Substitutions in a minibinder against a TEP-1 β-propeller domain

The target is a TEP-1 C-terminal beta-propeller domain-containing protein from Nostocales, possibly a single domain of it: MALTPDGKTVIYHSYNTIKIWDLVTGTESFTLQGHSSLVEAIALTPDGKTLISASRDNTIKIWDLATRKEIATFTGESPINCCTVAPDGVTIVAGEESGRLHFLRLQGKVTDE

The starting binder has 63 residues: MILLEINFPENVDYIEVKRIKKNKYIITYTVDGVEKSVEVIVKKDEVVIVETDGITFRLIVIQ

The predicted pose of the binder on its target:
Amino acid sequence: MALTPDGKTVIYHSYNTIKIWDLVTGTESFTLQGHSSLVEAIALTPDGKTLISASRDNTIKIWDLATRKEIATFTGESPINCCTVAPDGVTIVAGEESGRLHFLRLQGKVTDE
Amino acid sequence: MILLEINFPENVDYIEVKRIKKNKYIITYTVDGVEKSVEVIVKKDEVVIVETDGITFRLIVIQ
């Protein structure tokens, strides 16, 4: 579960989907679909604009919350069971069940907007 | 450890990076509505830089 920096939105995962809840209206706003297996972890960038999800489908997915679109997918060799955003706000760290770590840095669309 | 850096131009809608084998990646991306693919081979401890359509991929695989 993650809370946006403005405190107005809760993001959580339910099985293979990610649900976005609007705290101001008290309603579910939308659902992100794309993972084919259990979502194990989600993380939100400090600016609240980009969501990262890790799944047992062996993928890390990057989502633009404003457009509600998946903008990048990274496929590993085993289930991805954890993810976080580094203190710099731009480096994504994710762990495979095998113990392999991924360090991902996205520039341009994520940092220039 | 795998380090991947991607520069994401405005005209790129989507990027997929799929590890096919220990040392082989396929990068699929959509630019101006056109889907393209690039195959990248990475040797151990080698920095690979791929530049295409304004996108820069920098990939490092450290064992």

The site consists of two stretches of the target, Glu70 to Glu77 and Arg100 to Lys109, both mostly β-strand. The binder's first strand pairs with the Arg100 stretch through backbone hydrogen bonds, and its second strand pairs with the Glu70 stretch. All structures and binding changes described here are computed by a model, and none is measured. Each mutant is compared with the parent sequence, the best design up to that point, and replaces it only where stated.

With F8Y, the modelled interaction is essentially unchanged. Binder Phe8, at the end of the first strand, rests against target Ile71 and Lys109, whereas tyrosine lies against Leu106, Gln107 and Gly108. The backbone hydrogen bonds to Gln107 and Lys109 persist, so one set of packing contacts appears to be traded for an equivalent one.

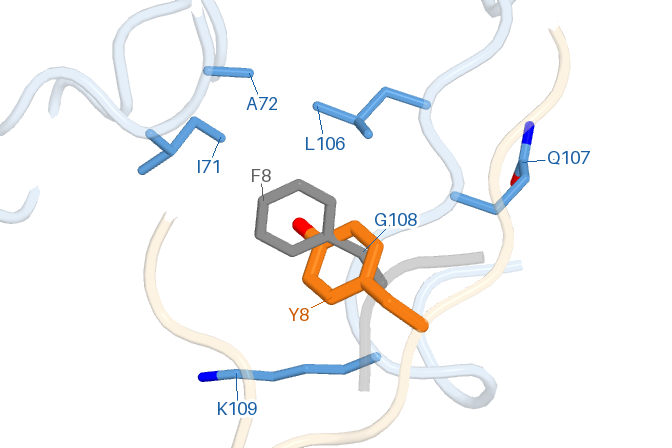
F8Y near target Ile71 and Leu106 to Lys109, with the old side chain in gray, the new one in orange and target residues in blue. Only one of the repeated predictions is pictured each time, with dashes for its possible hydrogen bonds; a bond that most other predictions lack is treated as absent in the text.

The L3V mutant is expected to bind about as well as the parent sequence. Leu3, in the binder's first strand, packs against target Phe103, which the shorter valine only grazes. The leucine contact may therefore contribute little.

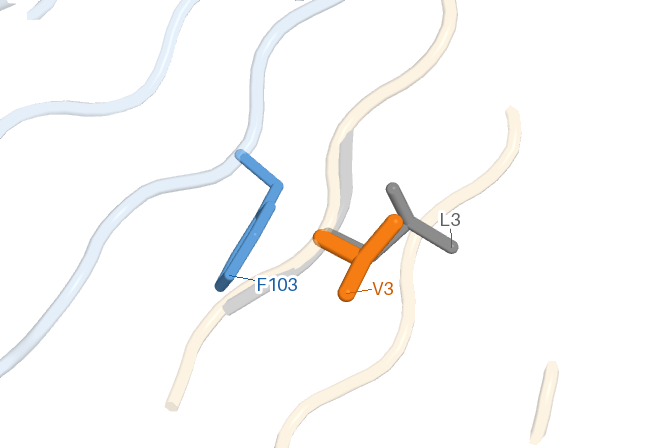
L3V beside target Phe103.

N7H/Y14V is expected to be a much weaker binder, and the model cannot place it reliably on the target. Binder Asn7 only brushes target Gln107, but Tyr14, in the second strand, hydrogen-bonds to Glu70 and Thr73 and packs against Glu70, Ile71 and Ala72. Valine has neither that reach nor a polar group, making Y14V the likelier cause, although the substitutions are not separated.

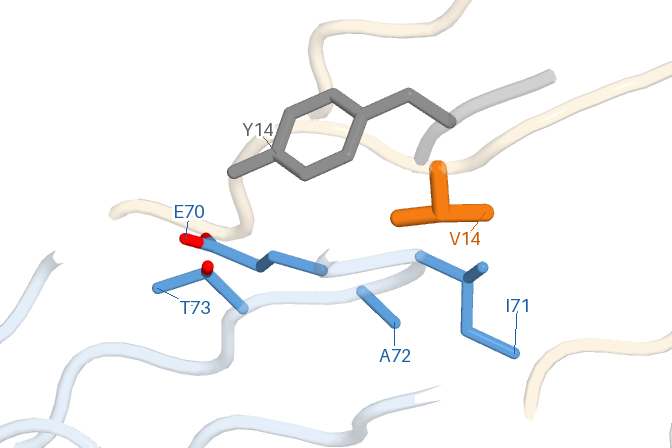
Y14V, overlaid on the parent's pose, with target Glu70 to Thr73.

D13F makes the modelled interaction far weaker and leaves the binding mode uncertain. Asp13, in the binder's second strand, scarcely reaches target Ile71 and Lys109, so its contacts do not explain the loss. A bulky nonpolar ring may disturb the local shape of the binder.

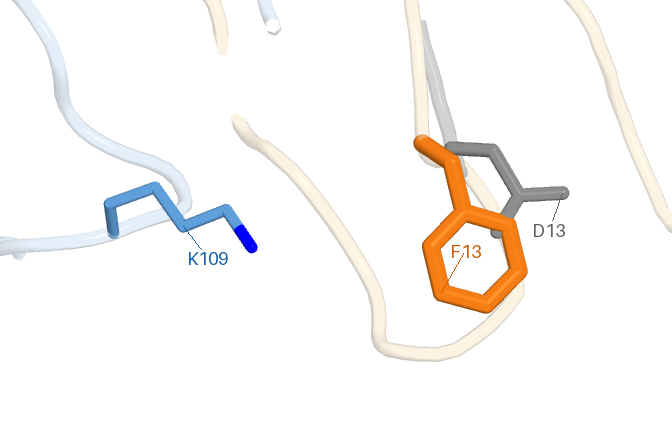
D13F near target Lys109.

R19K leaves predicted binding about where it was. Arg19, also in the binder's second strand, packs against target Glu77 and Arg100, close to the latter's positive charge. Lysine keeps the backbone hydrogen bond to Thr75 and forms a salt bridge with Glu77, but it no longer packs against Arg100 while staying near its charge. These effects may offset each other.

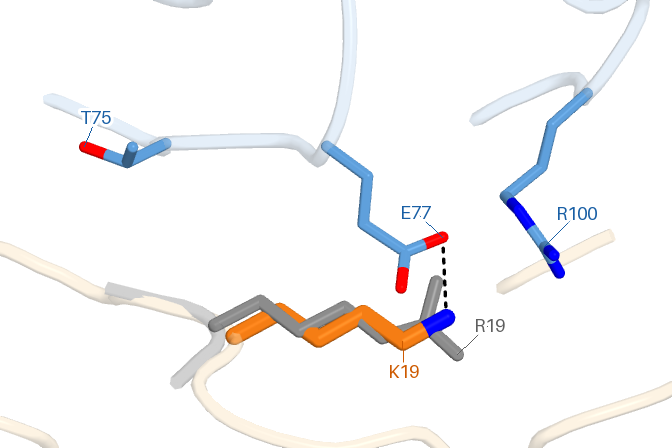
R19K with target Thr75, Glu77 and Arg100.

For I15V/R19E, the modelled interaction gets weaker, with no dependable placement. Binder Ile15 pairs with target Ile71 and Thr73 through its backbone, which valine could also do. Glutamate at position 19 could attract target Arg100 but might be repelled by Glu77. Either substitution could be responsible.

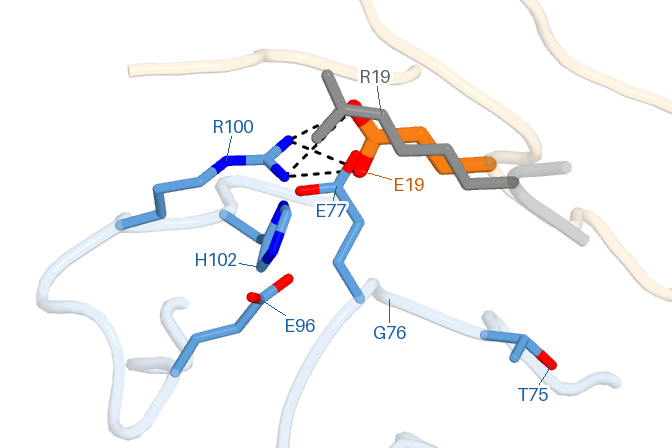
R19E with target Thr75 to Glu77, Glu96, Arg100 and His102.

L3F is expected to be a stronger binder and becomes the parent sequence. Like leucine, the new phenylalanine packs against target Phe103, and its broad ring plausibly covers that aromatic side chain better than leucine or valine does. The gain comes even though binder Arg19 loses its backbone hydrogen bond to target Thr75.

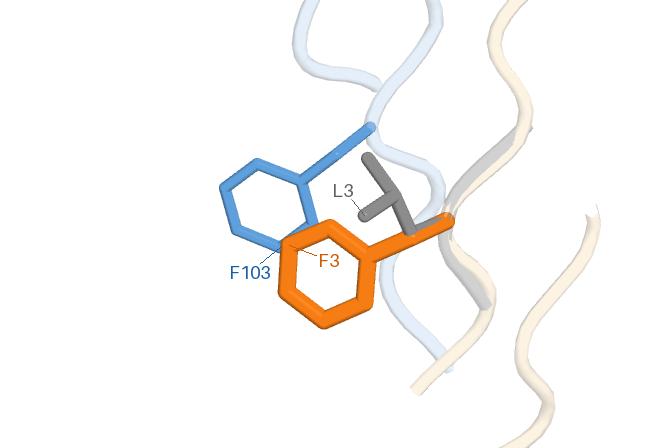
L3F beside target Phe103.

On this background, F8Y again makes no appreciable difference to the modelled interaction. The binder's ring moves from target Lys109 to Leu106, Gln107 and Gly108, with the backbone pairing intact. Touching more residues does not in itself improve the prediction.

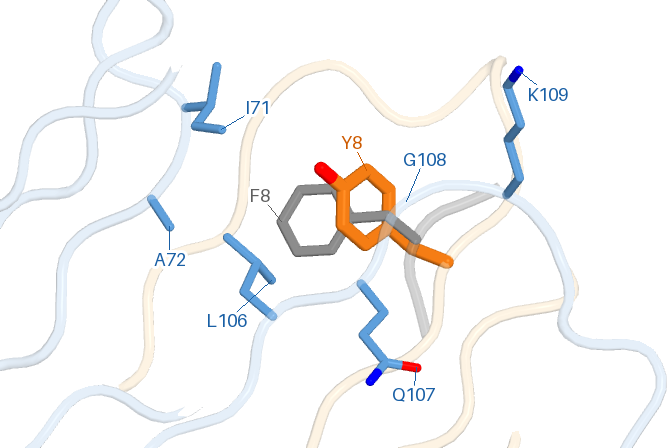
F8Y in the Phe3 background, with target Ile71, Ala72 and Leu106 to Lys109.

V12L/Y14W is expected to be a weaker binder. Val12, in a binder loop, has marginal contact with target Lys109, and leucine makes no lasting contact. Tryptophan at position 14 still hydrogen-bonds to Glu70 and packs against Glu70 and Ile71, but loses the bond to Thr73 and the packing on Ala72. Elsewhere, binder Ile15 picks up Ala72, and Arg19 regains its contacts with Thr75 and Arg100. The larger ring may fit less well, though V12L could also contribute.

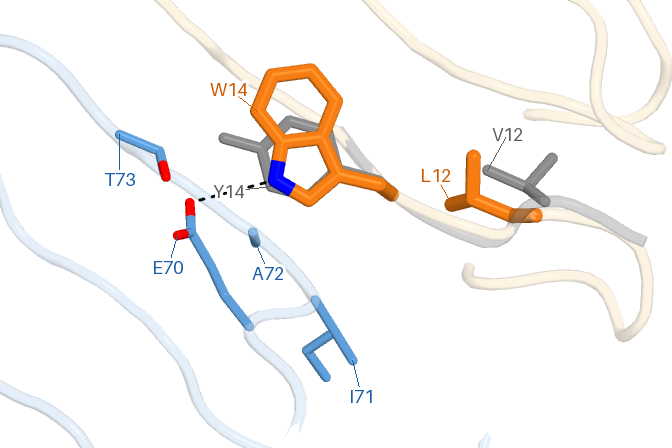
V12L/Y14W with target Glu70 to Thr73.

The modelled interaction gets much weaker with F3Y/V12A/D13E/V17A, for which no trustworthy complex emerges. In the parent sequence, binder Phe3 lies against target Phe103 and Val17 against Phe74, while Val12 and Asp13 hardly meet the target. Alanine at position 17 would shrink a hydrophobic contact and favors strand structure less than valine, but the loss cannot be assigned to any one substitution.

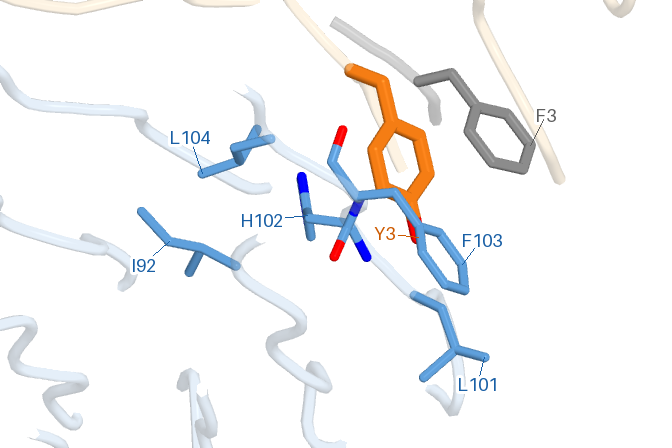
F3Y, overlaid on the parent's pose, with target Ile92 and Leu101 to Leu104.

F3L/F8E/I15V/R19E is likewise expected to be a far weaker binder, and its position on the target is unresolved. It removes the binder's rings next to target Phe103 and Lys109, and replaces the salt bridge that Arg19 now makes to target Glu77 with a potential repulsion. It also contains the previously unfavorable I15V/R19E pair, so several causes may add up.

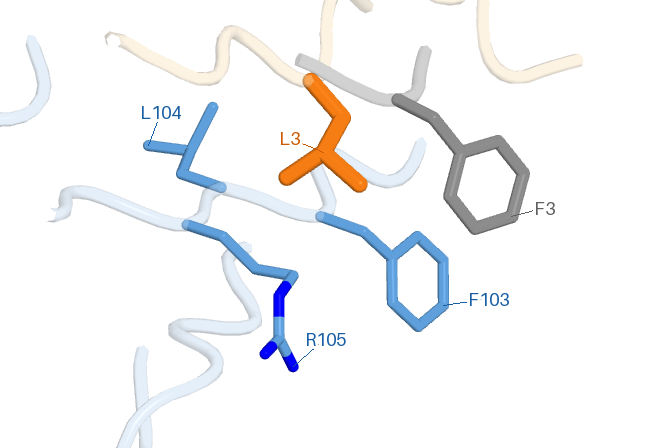
F3L, overlaid on the parent's pose, with target Phe103 to Arg105.

Y14H is predicted to bind much like the parent sequence. The binder's histidine keeps the hydrogen bond to target Glu70 and packs against Glu70, Ile71 and Thr73, while the bond to Thr73 and the contact with Ala72 disappear. A modest polar ring seems sufficient here. Since these same contacts are lost in V12L/Y14W, their loss alone probably does not explain that result.

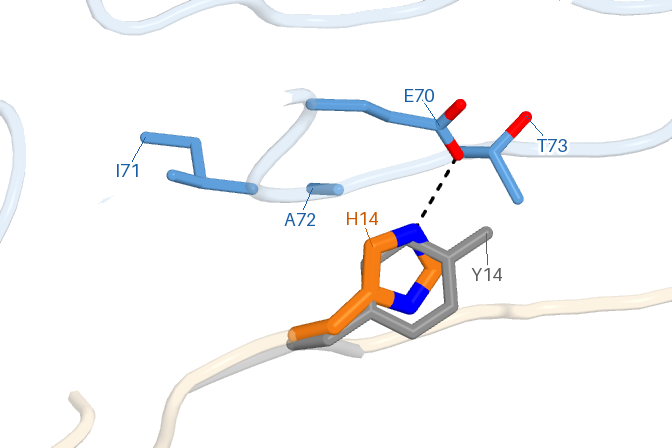
Y14H with target Glu70 to Thr73.

With Y14W/K18W, the modelled interaction gets far weaker and the placement becomes unreliable. Binder Tyr14 normally lies along target Glu70 to Thr73, and Lys18 against Thr75. Two bulky indoles on the second strand may hinder its pairing. Both mutants containing Trp14 fare poorly, but neither tests it alone.

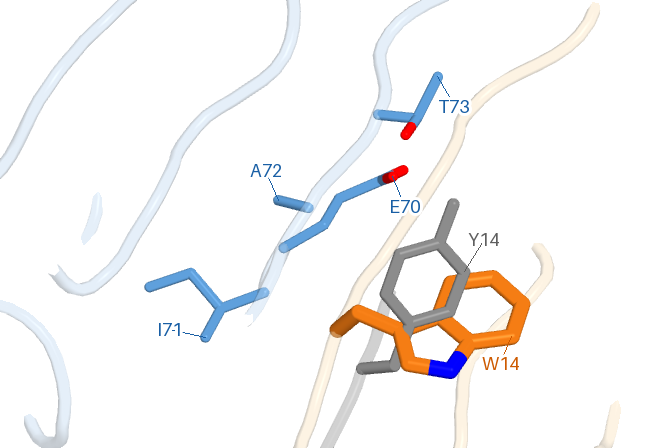
Y14W, overlaid on the parent's pose, with target Glu70 to Thr73.

F8Y/R19Y is expected to be a stronger binder, and both substitutions are carried forward. Binder Tyr8 again packs against target Leu106, Gln107 and Gly108. Tyr19 gives up the salt bridge to Glu77, but packs against Gly76 and Glu77, restores the backbone hydrogen bond to Thr75 and puts no positive charge near Arg100. Binder Glu5 loses a hydrogen bond to Gln107. Because F8Y alone is neutral on the same parent, the gain probably comes from R19Y or from the combination. An uncharged ring may suit a spot flanked by opposite charges.

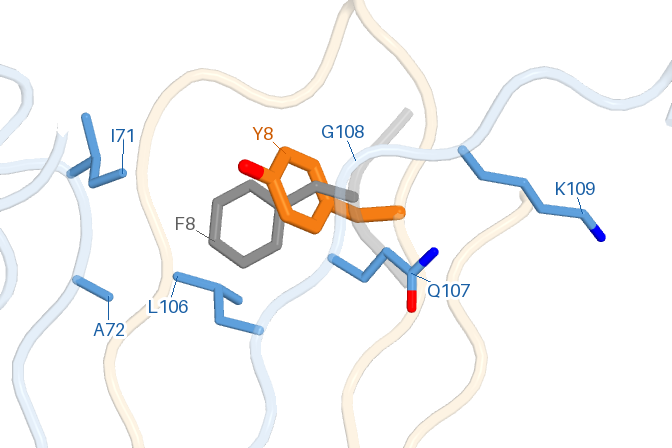
F8Y, in the F8Y/R19Y mutant, with target Ile71, Ala72 and Leu106 to Lys109.

M1S/I6V/Y8Q/I15V greatly weakens the modelled interaction. Binder Ser1 only skims target Phe103, against which methionine packs, and Val6 keeps Leu106 but no longer reaches Phe74. Gln8 loses the tyrosine's packing and the backbone hydrogen bond to Lys109, while Val15 pairs as isoleucine does. Most of the backbone pairing survives, which suggests that it needs side-chain packing to support it.

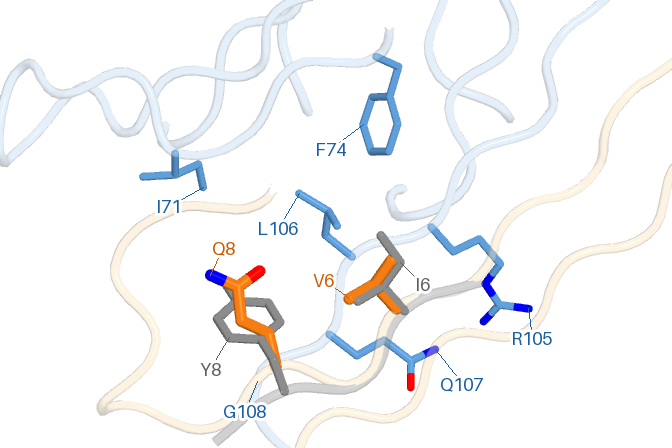
I6V and Y8Q with target Ile71, Phe74 and Arg105 to Gly108.

The modelled interaction gets stronger with I2T, which becomes the parent sequence. Ile2, in the binder's first strand, packs against target Arg100, whereas threonine packs against His102 and hydrogen-bonds to it. The backbone bonds to Leu101 and Phe103 remain. Threonine keeps the β-branched shape that favors strands, and its hydroxyl probably suits this polar patch better.

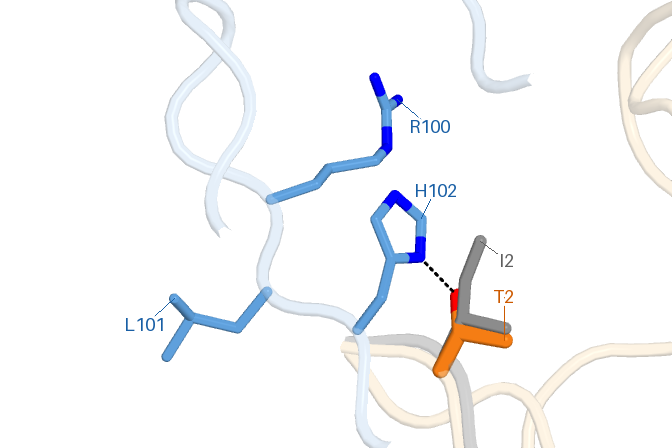
I2T with target Arg100, Leu101 and His102.

Y8R/D45N/V47E/E51K is expected to be a stronger binder, and all four substitutions enter the parent sequence. Binder Arg8 retains the packing on target Leu106 and the backbone pairing with Gln107 and Lys109. It gives up the ring's packing on Gln107 and Gly108 but adds a hydrogen bond to the Gln107 backbone. Binder positions 45 and 47, in a loop, and 51, in the fifth strand, have no persistent target contact before or after. Arg8 is the most direct explanation, though the others could act through the binder's fold or charge.

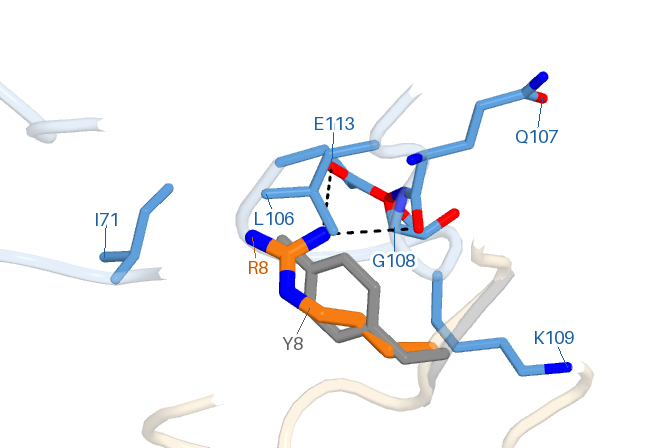
Y8R with target Ile71, Leu106 to Lys109 and Glu113.

R8Q is expected to be a weaker binder. Glutamine keeps only the backbone pairing with target Gln107, losing the packing on Leu106, the additional hydrogen bond to Gln107 and the pairing with Lys109. This single substitution shows that position 8 matters to the prediction, and suggests that glutamine lacks the bulk or reach to secure the end of the binder's strand.

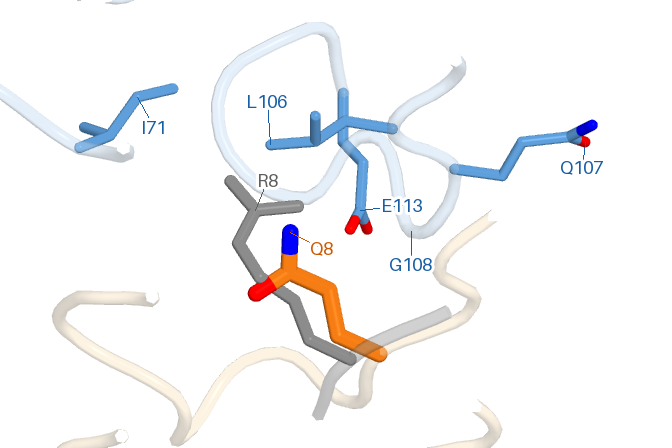
R8Q with target Ile71, Leu106 to Gly108 and Glu113.

For I6M/R8K, the modelled interaction also gets weaker. Binder Met6 makes the same contacts as isoleucine, with target Arg105, Leu106 and Gln107. Lys8 shifts from Leu106 to Ile71 and loses the same hydrogen bonds as glutamine, while binder Tyr14 gains packing on Thr73. Positive charge alone may not substitute for arginine's guanidinium group, although an effect of I6M cannot be excluded.

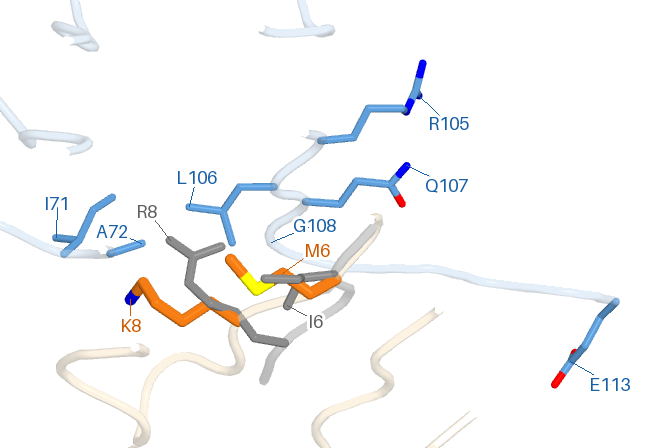
I6M/R8K with target Ile71, Ala72, Arg105 to Gly108 and Glu113.

The best design overall carries I2T/L3F/F8R/R19Y/D45N/V47E/E51K relative to the start. It has a confidently modelled interface and is expected to be a much stronger binder than the starting design. Its sequence is: MTFLEINRPENVDYIEVKYIKKNKYIITYTVDGVEKSVEVIVKKNEEVIVKTDGITFRLIVIQ

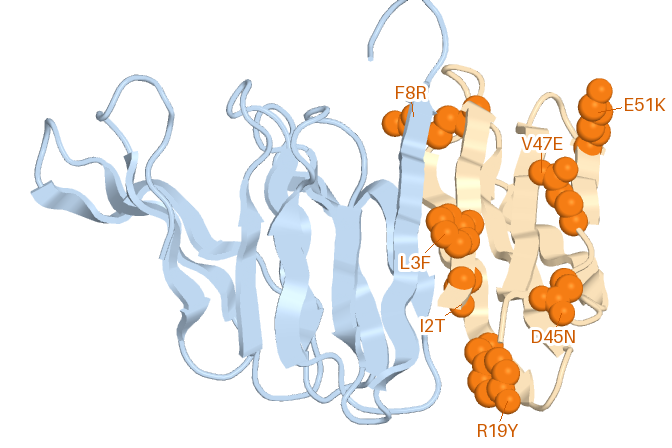
The final complex, with the target in pale blue, the binder in pale orange and side chains that differ from the start as orange spheres.

Against this target, the predictions favor two binder strands paired backbone to backbone with the target, one along Leu101 to Lys109 and the other along Ile71 to Thr75. On the first strand, they favor threonine at position 2 to bond with target His102, and phenylalanine at position 3 against Phe103. At position 8 they favor arginine, which packs against Leu106 and bonds to the Gln107 backbone. On the second strand, they favor tyrosine or histidine at position 14 beside target Glu70, and probably tyrosine at position 19 over Gly76 and Glu77. Binder Met1, Leu4, Ile6 and Val17 supply hydrophobic packing against target Phe74, Phe103, Leu104 and Leu106, and Glu5 forms a salt bridge with Arg105, though none of these is tested alone.

The predictions disfavor glutamine at binder position 8 and phenylalanine at position 13, even though Asp13 makes little contact. With less certainty, because these changes occur only in combinations, they also disfavor lysine or glutamate at position 8, valine or tryptophan at 14, valine at 15, tryptophan at 18, glutamate at 19, and trimming the hydrophobic side chains that line the paired strands.